# A nanobody against the helical face of a prophage protein

The starting design is a 118-residue nanobody that sits against a mostly helical surface of its target, a prophage protein. Nothing here has been measured: the structures and all effects on binding are computed predictions.

Target sequence: MTEANLQRNNYEGLCLAPDSFANNIHDLLCAVVVLQMSDNDAIKRTGDEVLEFARCYAEAAAEKELSS

Starting nanobody: QVQLVETGGGLVQPGGSLKLSCAASGSISSLNLVGWYRQAPGKQRELVATMFKNVVIGSEDSVKGRFTISRDNAKNTVYLQMNSLKPEDTAVYYCNAILSGGGGTEYWGQGTQVTVSS

The two are predicted to dock like this:
């Protein structure tokens, strides 16, 4: 996570505003579910990476709301 | 129904470059998570690079700095720029996309062969 993203109300290019956050986290978690259901280990690991990204994004959103 | 079609594969010498394209067609609202995977003969399919909307989430360590995933949303097309190609990059490259809405739907292309040899 970059400082520029925090200054622009974004995490890595994703908007932190509540409406955008809700839509993006829904899309991210749907992708995680699909990827983690795979029989292929590399695809499941991609799911893990997407999940970790989603967790960091949610953390940034939560931190921004606390500082407003 | 969405179809993904990869193009741009071929035979290239070590050190060369290729740009793969993955065009999405059919009834499409949005490609949210997109990625490139590859499978070499006798090996498991592996992630090359993935991005969510316009944000790169991950890429395989052996291709970092050499391969770049990108997309053109107006064309519903995903790209993989491959530079400094090595014989170990030889594989079938697959495009993957997950659409948002309705819990997510996963689509795969049929793959494009990349062969790196002299």
């Amino acid at each position: 996570m970059t400082e520029a993203n925090l200054q622009r109300n974004n995490y890595e290019g994703l908007c932190l505003a509540p409406d955008s956050f809700a839509n993006n986290i829904h899309d991210l978690l749907c992708a995680v579910v699909v990827l983690q259901m795979s029989d292929n280990d590399a695809i499941k690991r991609t799911g893990d990476e997407v999940l970790e990204f989603a967790r960091c994004y949610a953390e940034a959103a939560a931190e921004k709301e606390l500082s407003s | 129904q969405v179809q993904l079609v990869e193009t741009g594969g071929g035979l290239v010498q070590p050190g060369g470059s290729l740009k793969l394209s993955c065009a999405a067609s059919g009834s499409i609202s949005s490609l949210n998570l997109v990625g490139w995977y590859r499978q070499a003969p006798g090996k498991q399919r592996e992630l090359v690079a993935t991005m969510f909307k316009n944000v790169v989430i991950g890429s395989e360590d052996s291709v970092k700095g050499r391969f770049t995933i990108s997309r053109d949303n107006a064309k519903n097309t995903v790209y993989l720029q491959m530079n400094s190609l090595k014989p170990e990059d030889t594989a079938v490259y697959y495009c993957n996309a997950i659409l948002s809405g309705g819990g997510g739907t996963e689509y795969w292309g049929q793959g494009t062969q990349v062969t790196v040899s002299s």

Numbering is sequential along each chain and follows no antibody scheme. The binder's Leu33 and Ile98 share a hydrophobic patch around target Ala31 and Leu35, while its Asn32 and Lys53 make polar contacts with target Asp27. In CDR2, Phe52, Val55 and Ile57 cover a surface that includes target Leu14, Leu28 and Phe53. Framework residues rest against target Ile43 and Thr46. Each step is compared with the reference, the best design up to that point.

## 1. S100T and T105A

In CDR3, Ser100 only grazes target Asp27, and Thr105 has no stable contact. The binder bearing both mutations is predicted to outperform the starting design and becomes the reference. Thr100 lies against target Asp27 and hydrogen-bonds to it, while Ala105 brushes target Val34. Threonine's branch may steady the hydroxyl, although either mutation could contribute.

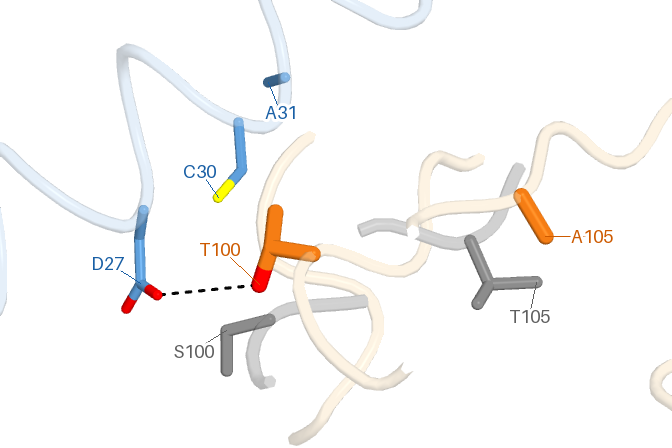
S100T and T105A near target Asp27, Cys30 and Ala31, with old side chains gray, new ones orange and target residues blue. Only one of the repeated predictions is pictured each time, with dashes for its possible hydrogen bonds; some don't hold up in repeat predictions, and the text doesn't count them.

## 2. I57Y

In the reference, Ile57 rests on target Phe53. With tyrosine here, predicted binding drops. Tyr57 hydrogen-bonds to the backbone of target Glu49 and Val50, but binder Val55 loses its contact with target Phe53. The large ring may crowd its neighbour, at a cost that the new bonds do not repay.

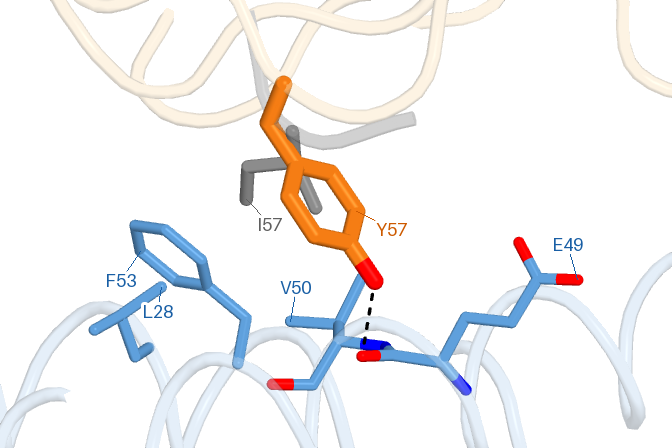
I57Y beside target Glu49, Val50 and Phe53.

## 3. L33N and I98V

Binder Leu33 touches target Ala31, Leu35 and Val50, and Ile98 of CDR3 touches target Ala31, Val34 and Leu35. One would expect this variant to bind more weakly than the reference. Neither new residue reaches target Leu35, and Asn33 also gives up target Val50. A polar amide and a shorter chain probably cover this nonpolar patch less well.

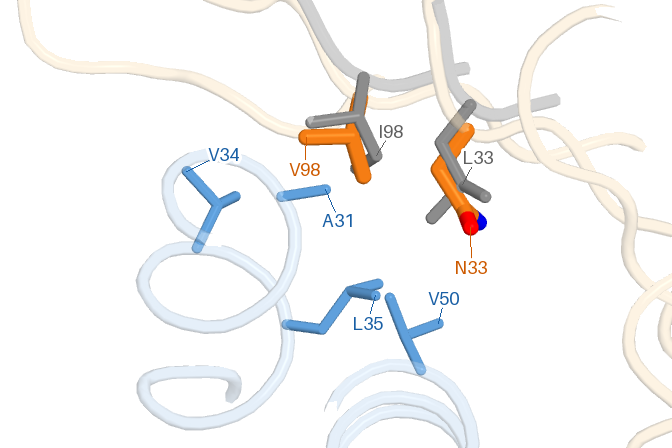
L33N and I98V beside target Ala31, Val34, Leu35 and Val50.

## 4. V55L and T100S

Binder Val55 meets target Phe53 and the loop residues Glu12, Gly13 and Leu14, while binder Thr100 bonds to target Asp27. The predicted advantage goes to the reference. Leu55 loses target Gly13 and Leu14, and Ser100 touches target Asp27 without a hydrogen bond. Either loss could account for the decline.

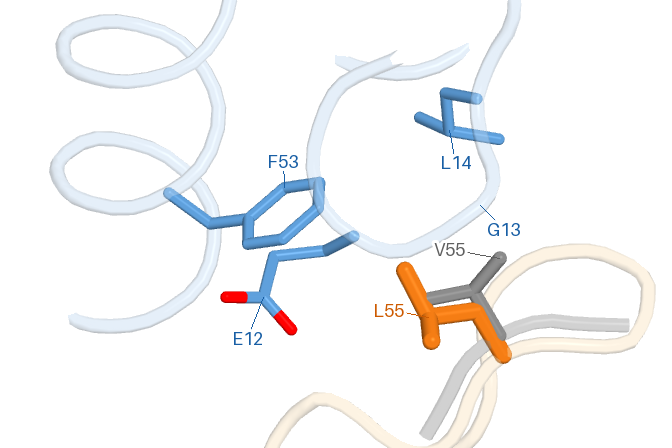
V55L beside target Glu12, Gly13, Leu14 and Phe53.

## 5. T50N and F52V

Binder Thr50 skims target Thr46, whereas the ring of Phe52 spans target Leu14, Asn24, Asp27 and Leu28. If we introduce both mutations, we see much looser modelled binding. Val52 retains only target Leu28, Asn50 makes marginal contact, and binder Asn32 and Tyr37 lose their hydrogen bonds. Removing the ring is a plausible cause, though T50N may share the cost.

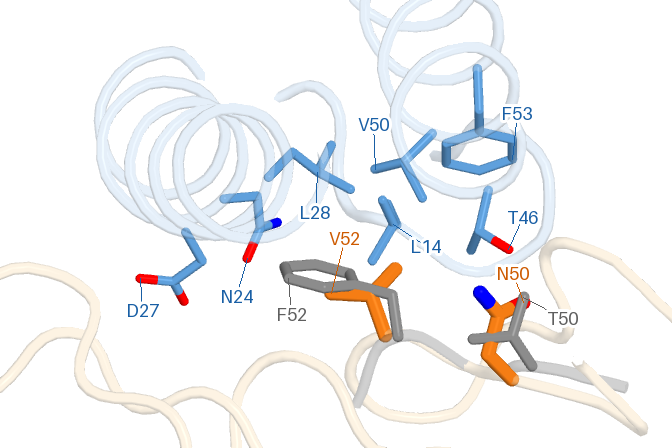
T50N and F52V beside target Leu14, Asn24, Asp27, Leu28 and Thr46.

## 6. V55F

Binder Val55, lodged between the target's loop and Phe53, now changes alone. The binder bearing V55F is predicted to underperform the reference by a wide margin. Phe55 keeps target Gly13 and Leu14 but loses Glu12 and Phe53, which suggests that an aromatic ring is too large to sit where valine does.

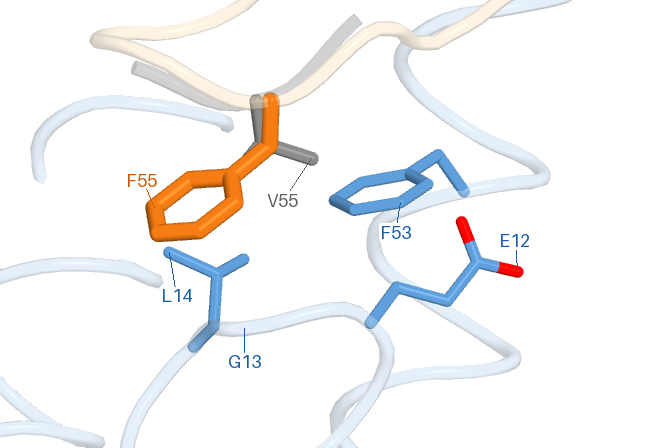
V55F beside target Glu12, Gly13, Leu14 and Phe53.

## 7. L33F and I98F

Binder Leu33 and Ile98 both lie over target Ala31 and Leu35. Given two phenylalanines, computed binding falls sharply. Phe33 trades target Leu35 for Leu28, Phe98 loses target Ala31, and the salt bridge from binder Lys53 to target Asp27 disappears. Together the rings probably overfill the space, so hydrophobicity alone seems insufficient here.

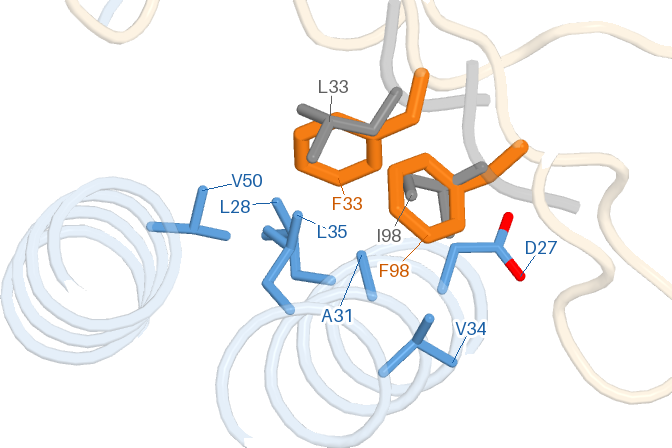
L33F and I98F beside target Leu28, Ala31, Val34 and Leu35.

## 8. I57L

Binder Ile57, which leans on target Phe53, becomes its isomer. One would expect this variant to bind about as tightly as the reference, which is retained. Leu57 touches target Val50 as well as Phe53. The site appears to tolerate different branching when size and hydrophobicity are conserved.

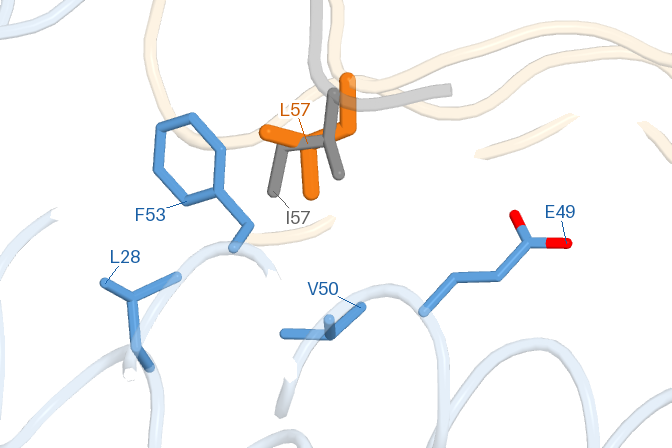
I57L beside target Val50 and Phe53.

## 9. V55I and T100L

Binder Val55 contacts the target's loop and Phe53, and binder Thr100 hydrogen-bonds to target Asp27. In predicted binding, the reference comes out ahead. Ile55 keeps all of valine's partners. Leu100 reaches target Cys30 and Ala31 but has no hydroxyl for Asp27, and binder Lys53 loses its salt bridge. Leaving that carboxylate with fewer polar partners may be costly, as may extra bulk at position 55.

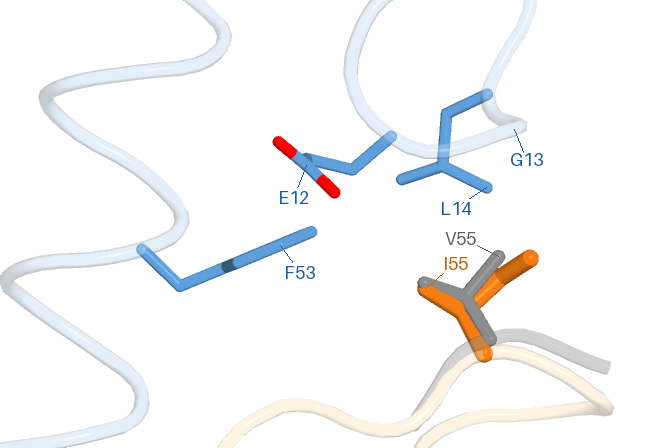
V55I beside target Glu12, Gly13, Leu14 and Phe53.

## 10. L33Q and F52L

Binder Leu33 covers target Ala31, Leu35 and Val50, and binder Phe52 covers target Leu14, Asn24, Asp27 and Leu28. Introducing this pair gives looser predicted binding. Gln33 retains only target Leu35, and Leu52 only target Asp27 and Leu28. Binder Asn32 also loses its hydrogen bond. Both mutations probably thin the central packing.

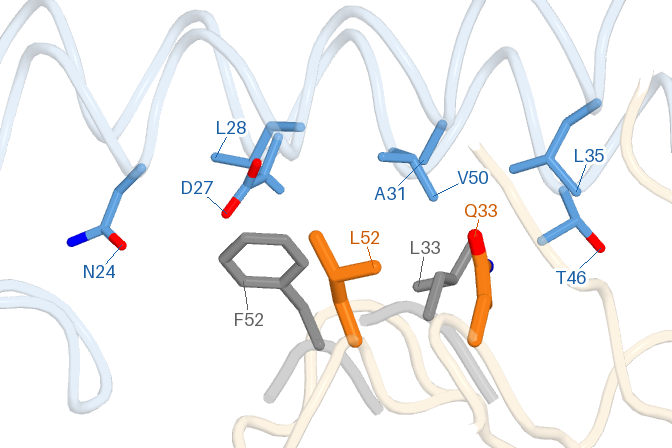
L33Q and F52L beside target Asp27, Leu28, Ala31 and Leu35.

## 11. I57S and G104R

Binder Ile57 contacts target Phe53, while Gly104 in CDR3 scarcely reaches target Val34. The double mutant is predicted to perform far below the reference. Ser57 still touches target Phe53, and Arg104 settles against target Val34, so the contacts explain little of the decline. Serine may be a poor partner for the ring, or CDR3 may need glycine's flexibility.

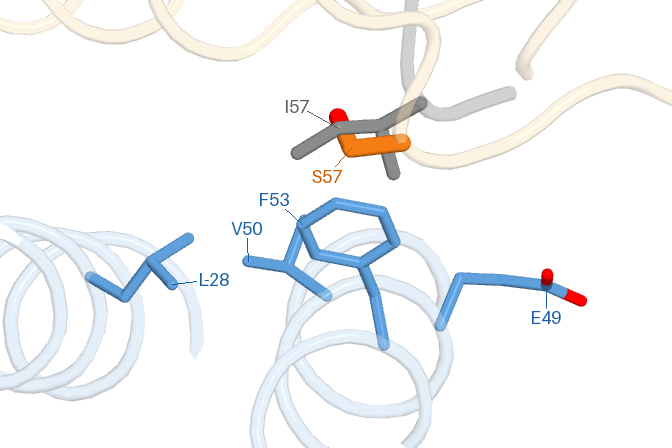
I57S beside target Val50 and Phe53.

## 12. N32T

Asn32 in CDR1 hydrogen-bonds to target Asp27. With threonine, computed binding stays about level, and the reference is unchanged. Thr32 presses against the same aspartate without bonding to it, suggesting that this particular hydrogen bond is replaceable.

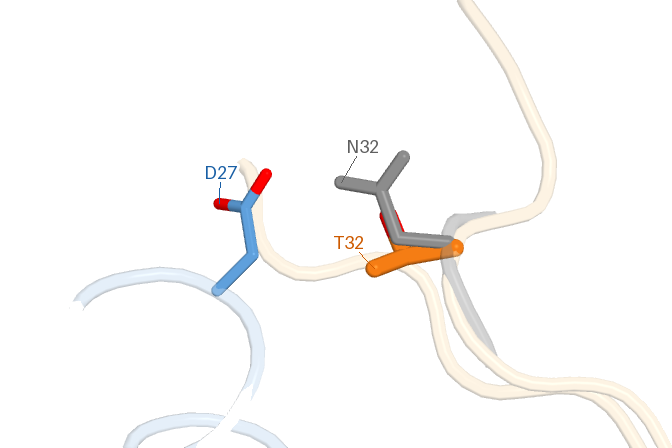
N32T beside target Asp27.

## 13. V55I and I57V

Binder Val55 and Ile57 both touch target Phe53, and the valine also meets the target's loop. One would expect swapping them to weaken binding. Both positions keep their partners, so the contacts offer no clear explanation. Position 55 may have little room for an added carbon, and position 57 may miss the one removed.

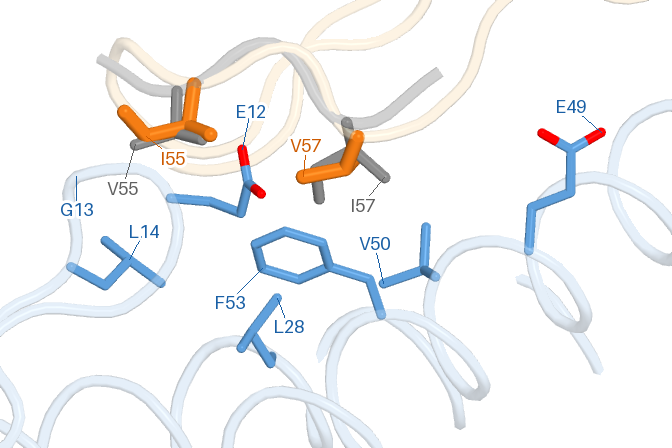
V55I and I57V beside target Glu12, Leu14, Val50 and Phe53.

## 14. V55T and G101K

Binder Val55 lies against the target's loop without a hydrogen bond, and Gly101 in CDR3 has no lasting contact. The predicted advantage goes to the variant, which becomes the reference. Thr55 loses target Gly13 and Leu14 but keeps Phe53 and bonds to the backbone of Glu12. Threonine may suit the site by offering a hydroxyl within valine's shape. Lys101 finds no stable partner, though its charge could also help.

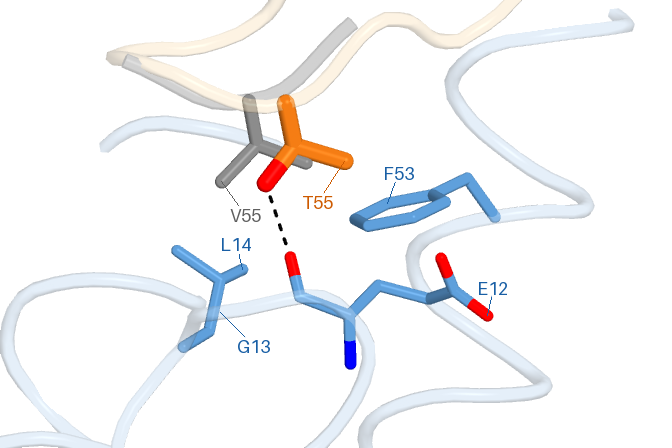
V55T beside target Glu12, Gly13, Leu14 and Phe53.

## 15. L99R

Leu99 in CDR3 makes only glancing contact with target Cys30. If we introduce arginine, we see tighter predicted binding, and the mutation is carried forward. Arg99 itself remains peripheral. However, binder Lys101 now hydrogen-bonds to target Asn23, and binder Thr100 and Tyr37 reach target Ala31 and Ala42, respectively. The benefit is probably indirect, perhaps through a shift in CDR3.

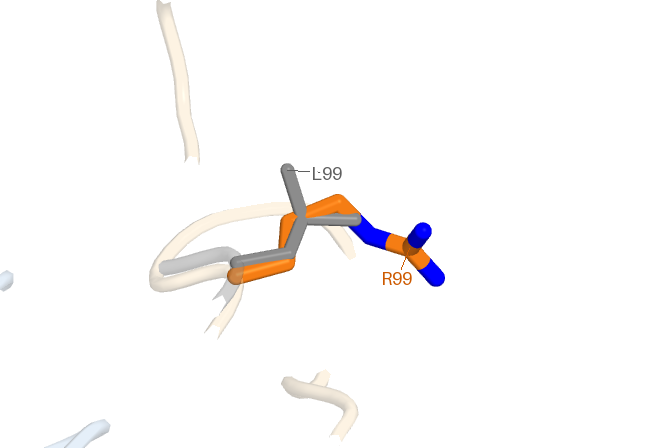
L99R, with no target residue close enough to be drawn.

## 16. K53G and T100L

Binder Lys53 hydrogen-bonds to target Asn24 and forms a salt bridge with Asp27, to which binder Thr100 also bonds. The binder bearing both mutations is predicted to fall far short of the reference. Gly53 has no stable contact, Leu100 offers only packing, and binder Asn32 loses its hydrogen bond. Stripping target Asp27 of several polar partners at once is the likely cause.

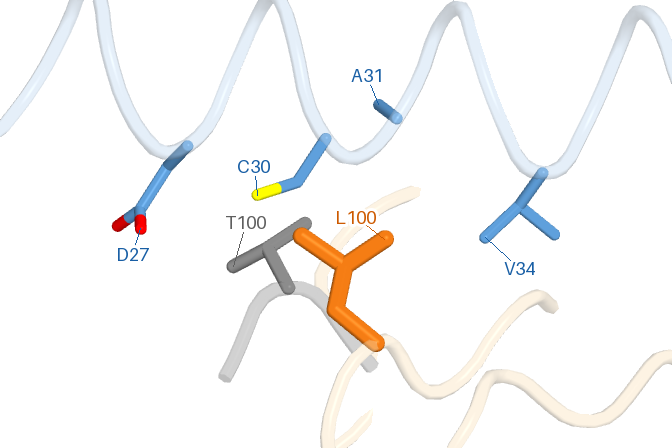
T100L beside target Asp27, Cys30, Ala31 and Val34.

## 17. T50N and F52V

This pair recurs on the newer reference, where Thr50 rests on target Thr46 and binder Phe52 still spans target Leu14, Asn24, Asp27 and Leu28. Modelled binding drops steeply. Val52 again keeps only target Leu28, and binder Leu33 loses target Val50. The intervening gains apparently cannot make up for this lost packing.

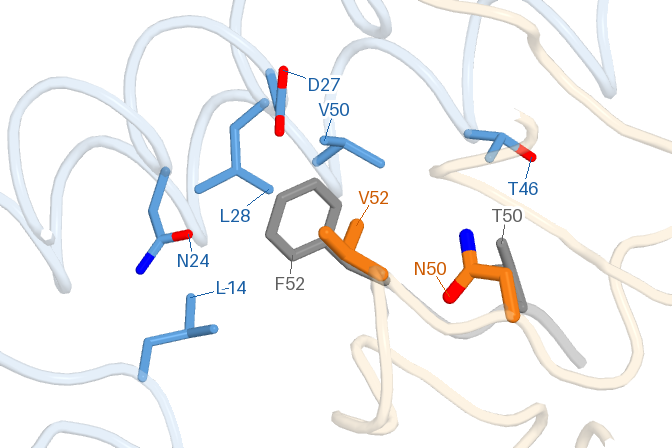
T50N and F52V beside target Leu14, Leu28, Thr46 and Val50.

## 18. T50G and G104P

Binder Thr50 contacts target Thr46, and binder Gly104 lightly touches target Cys30 and Val34. One would expect this variant to bind far more weakly than the reference. Gly50 loses contact, binder Tyr37 leaves target Ala42, and Pro104 meets target Cys30. A gap at position 50 or a proline-strained CDR3 could each be responsible.

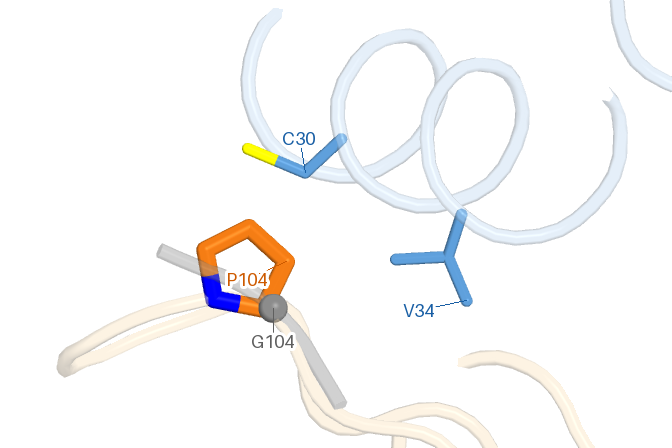
G104P beside target Cys30 and Val34.

## The final design and what the target favors

The best design is the reference from step 15. It carries V55T, L99R, S100T, G101K and T105A, and is predicted to bind far better than the starting nanobody, with a confidently modelled interface.

Final sequence: QVQLVETGGGLVQPGGSLKLSCAASGSISSLNLVGWYRQAPGKQRELVATMFKNTVIGSEDSVKGRFTISRDNAKNTVYLQMNSLKPEDTAVYYCNAIRTKGGGAEYWGQGTQVTVSS

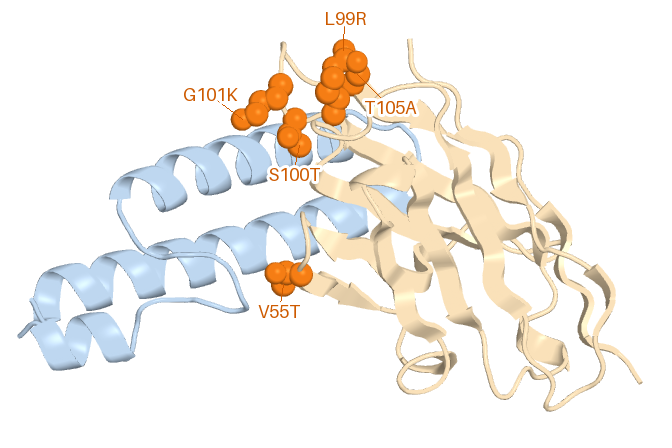
The final complex, with the target pale blue, the binder pale orange and side chains that differ from the start as orange spheres.

The predictions favor a closely fitted hydrophobic core on the binder: an aromatic ring at 52, medium aliphatic chains at 33 and 98, and isoleucine or leucine at 57. They also favor polar partners around target Asp27, supplied in the final design by salt bridges from Lys53 and Lys101 and a hydrogen bond from Thr100, with asparagine or threonine at 32. Binder position 55 does best with a small side chain, such as a threonine that can bond to the target's backbone, and arginine is preferred to leucine at 99.

The predictions argue against enlarging position 55, placing tyrosine at 57 or rings at both 33 and 98, shrinking the core or making it polar, and replacing Lys53 or Thr100 with residues whose side chains cannot hydrogen-bond. Keeping binder Thr50 and Gly104 also looks prudent, although neither is ever changed alone.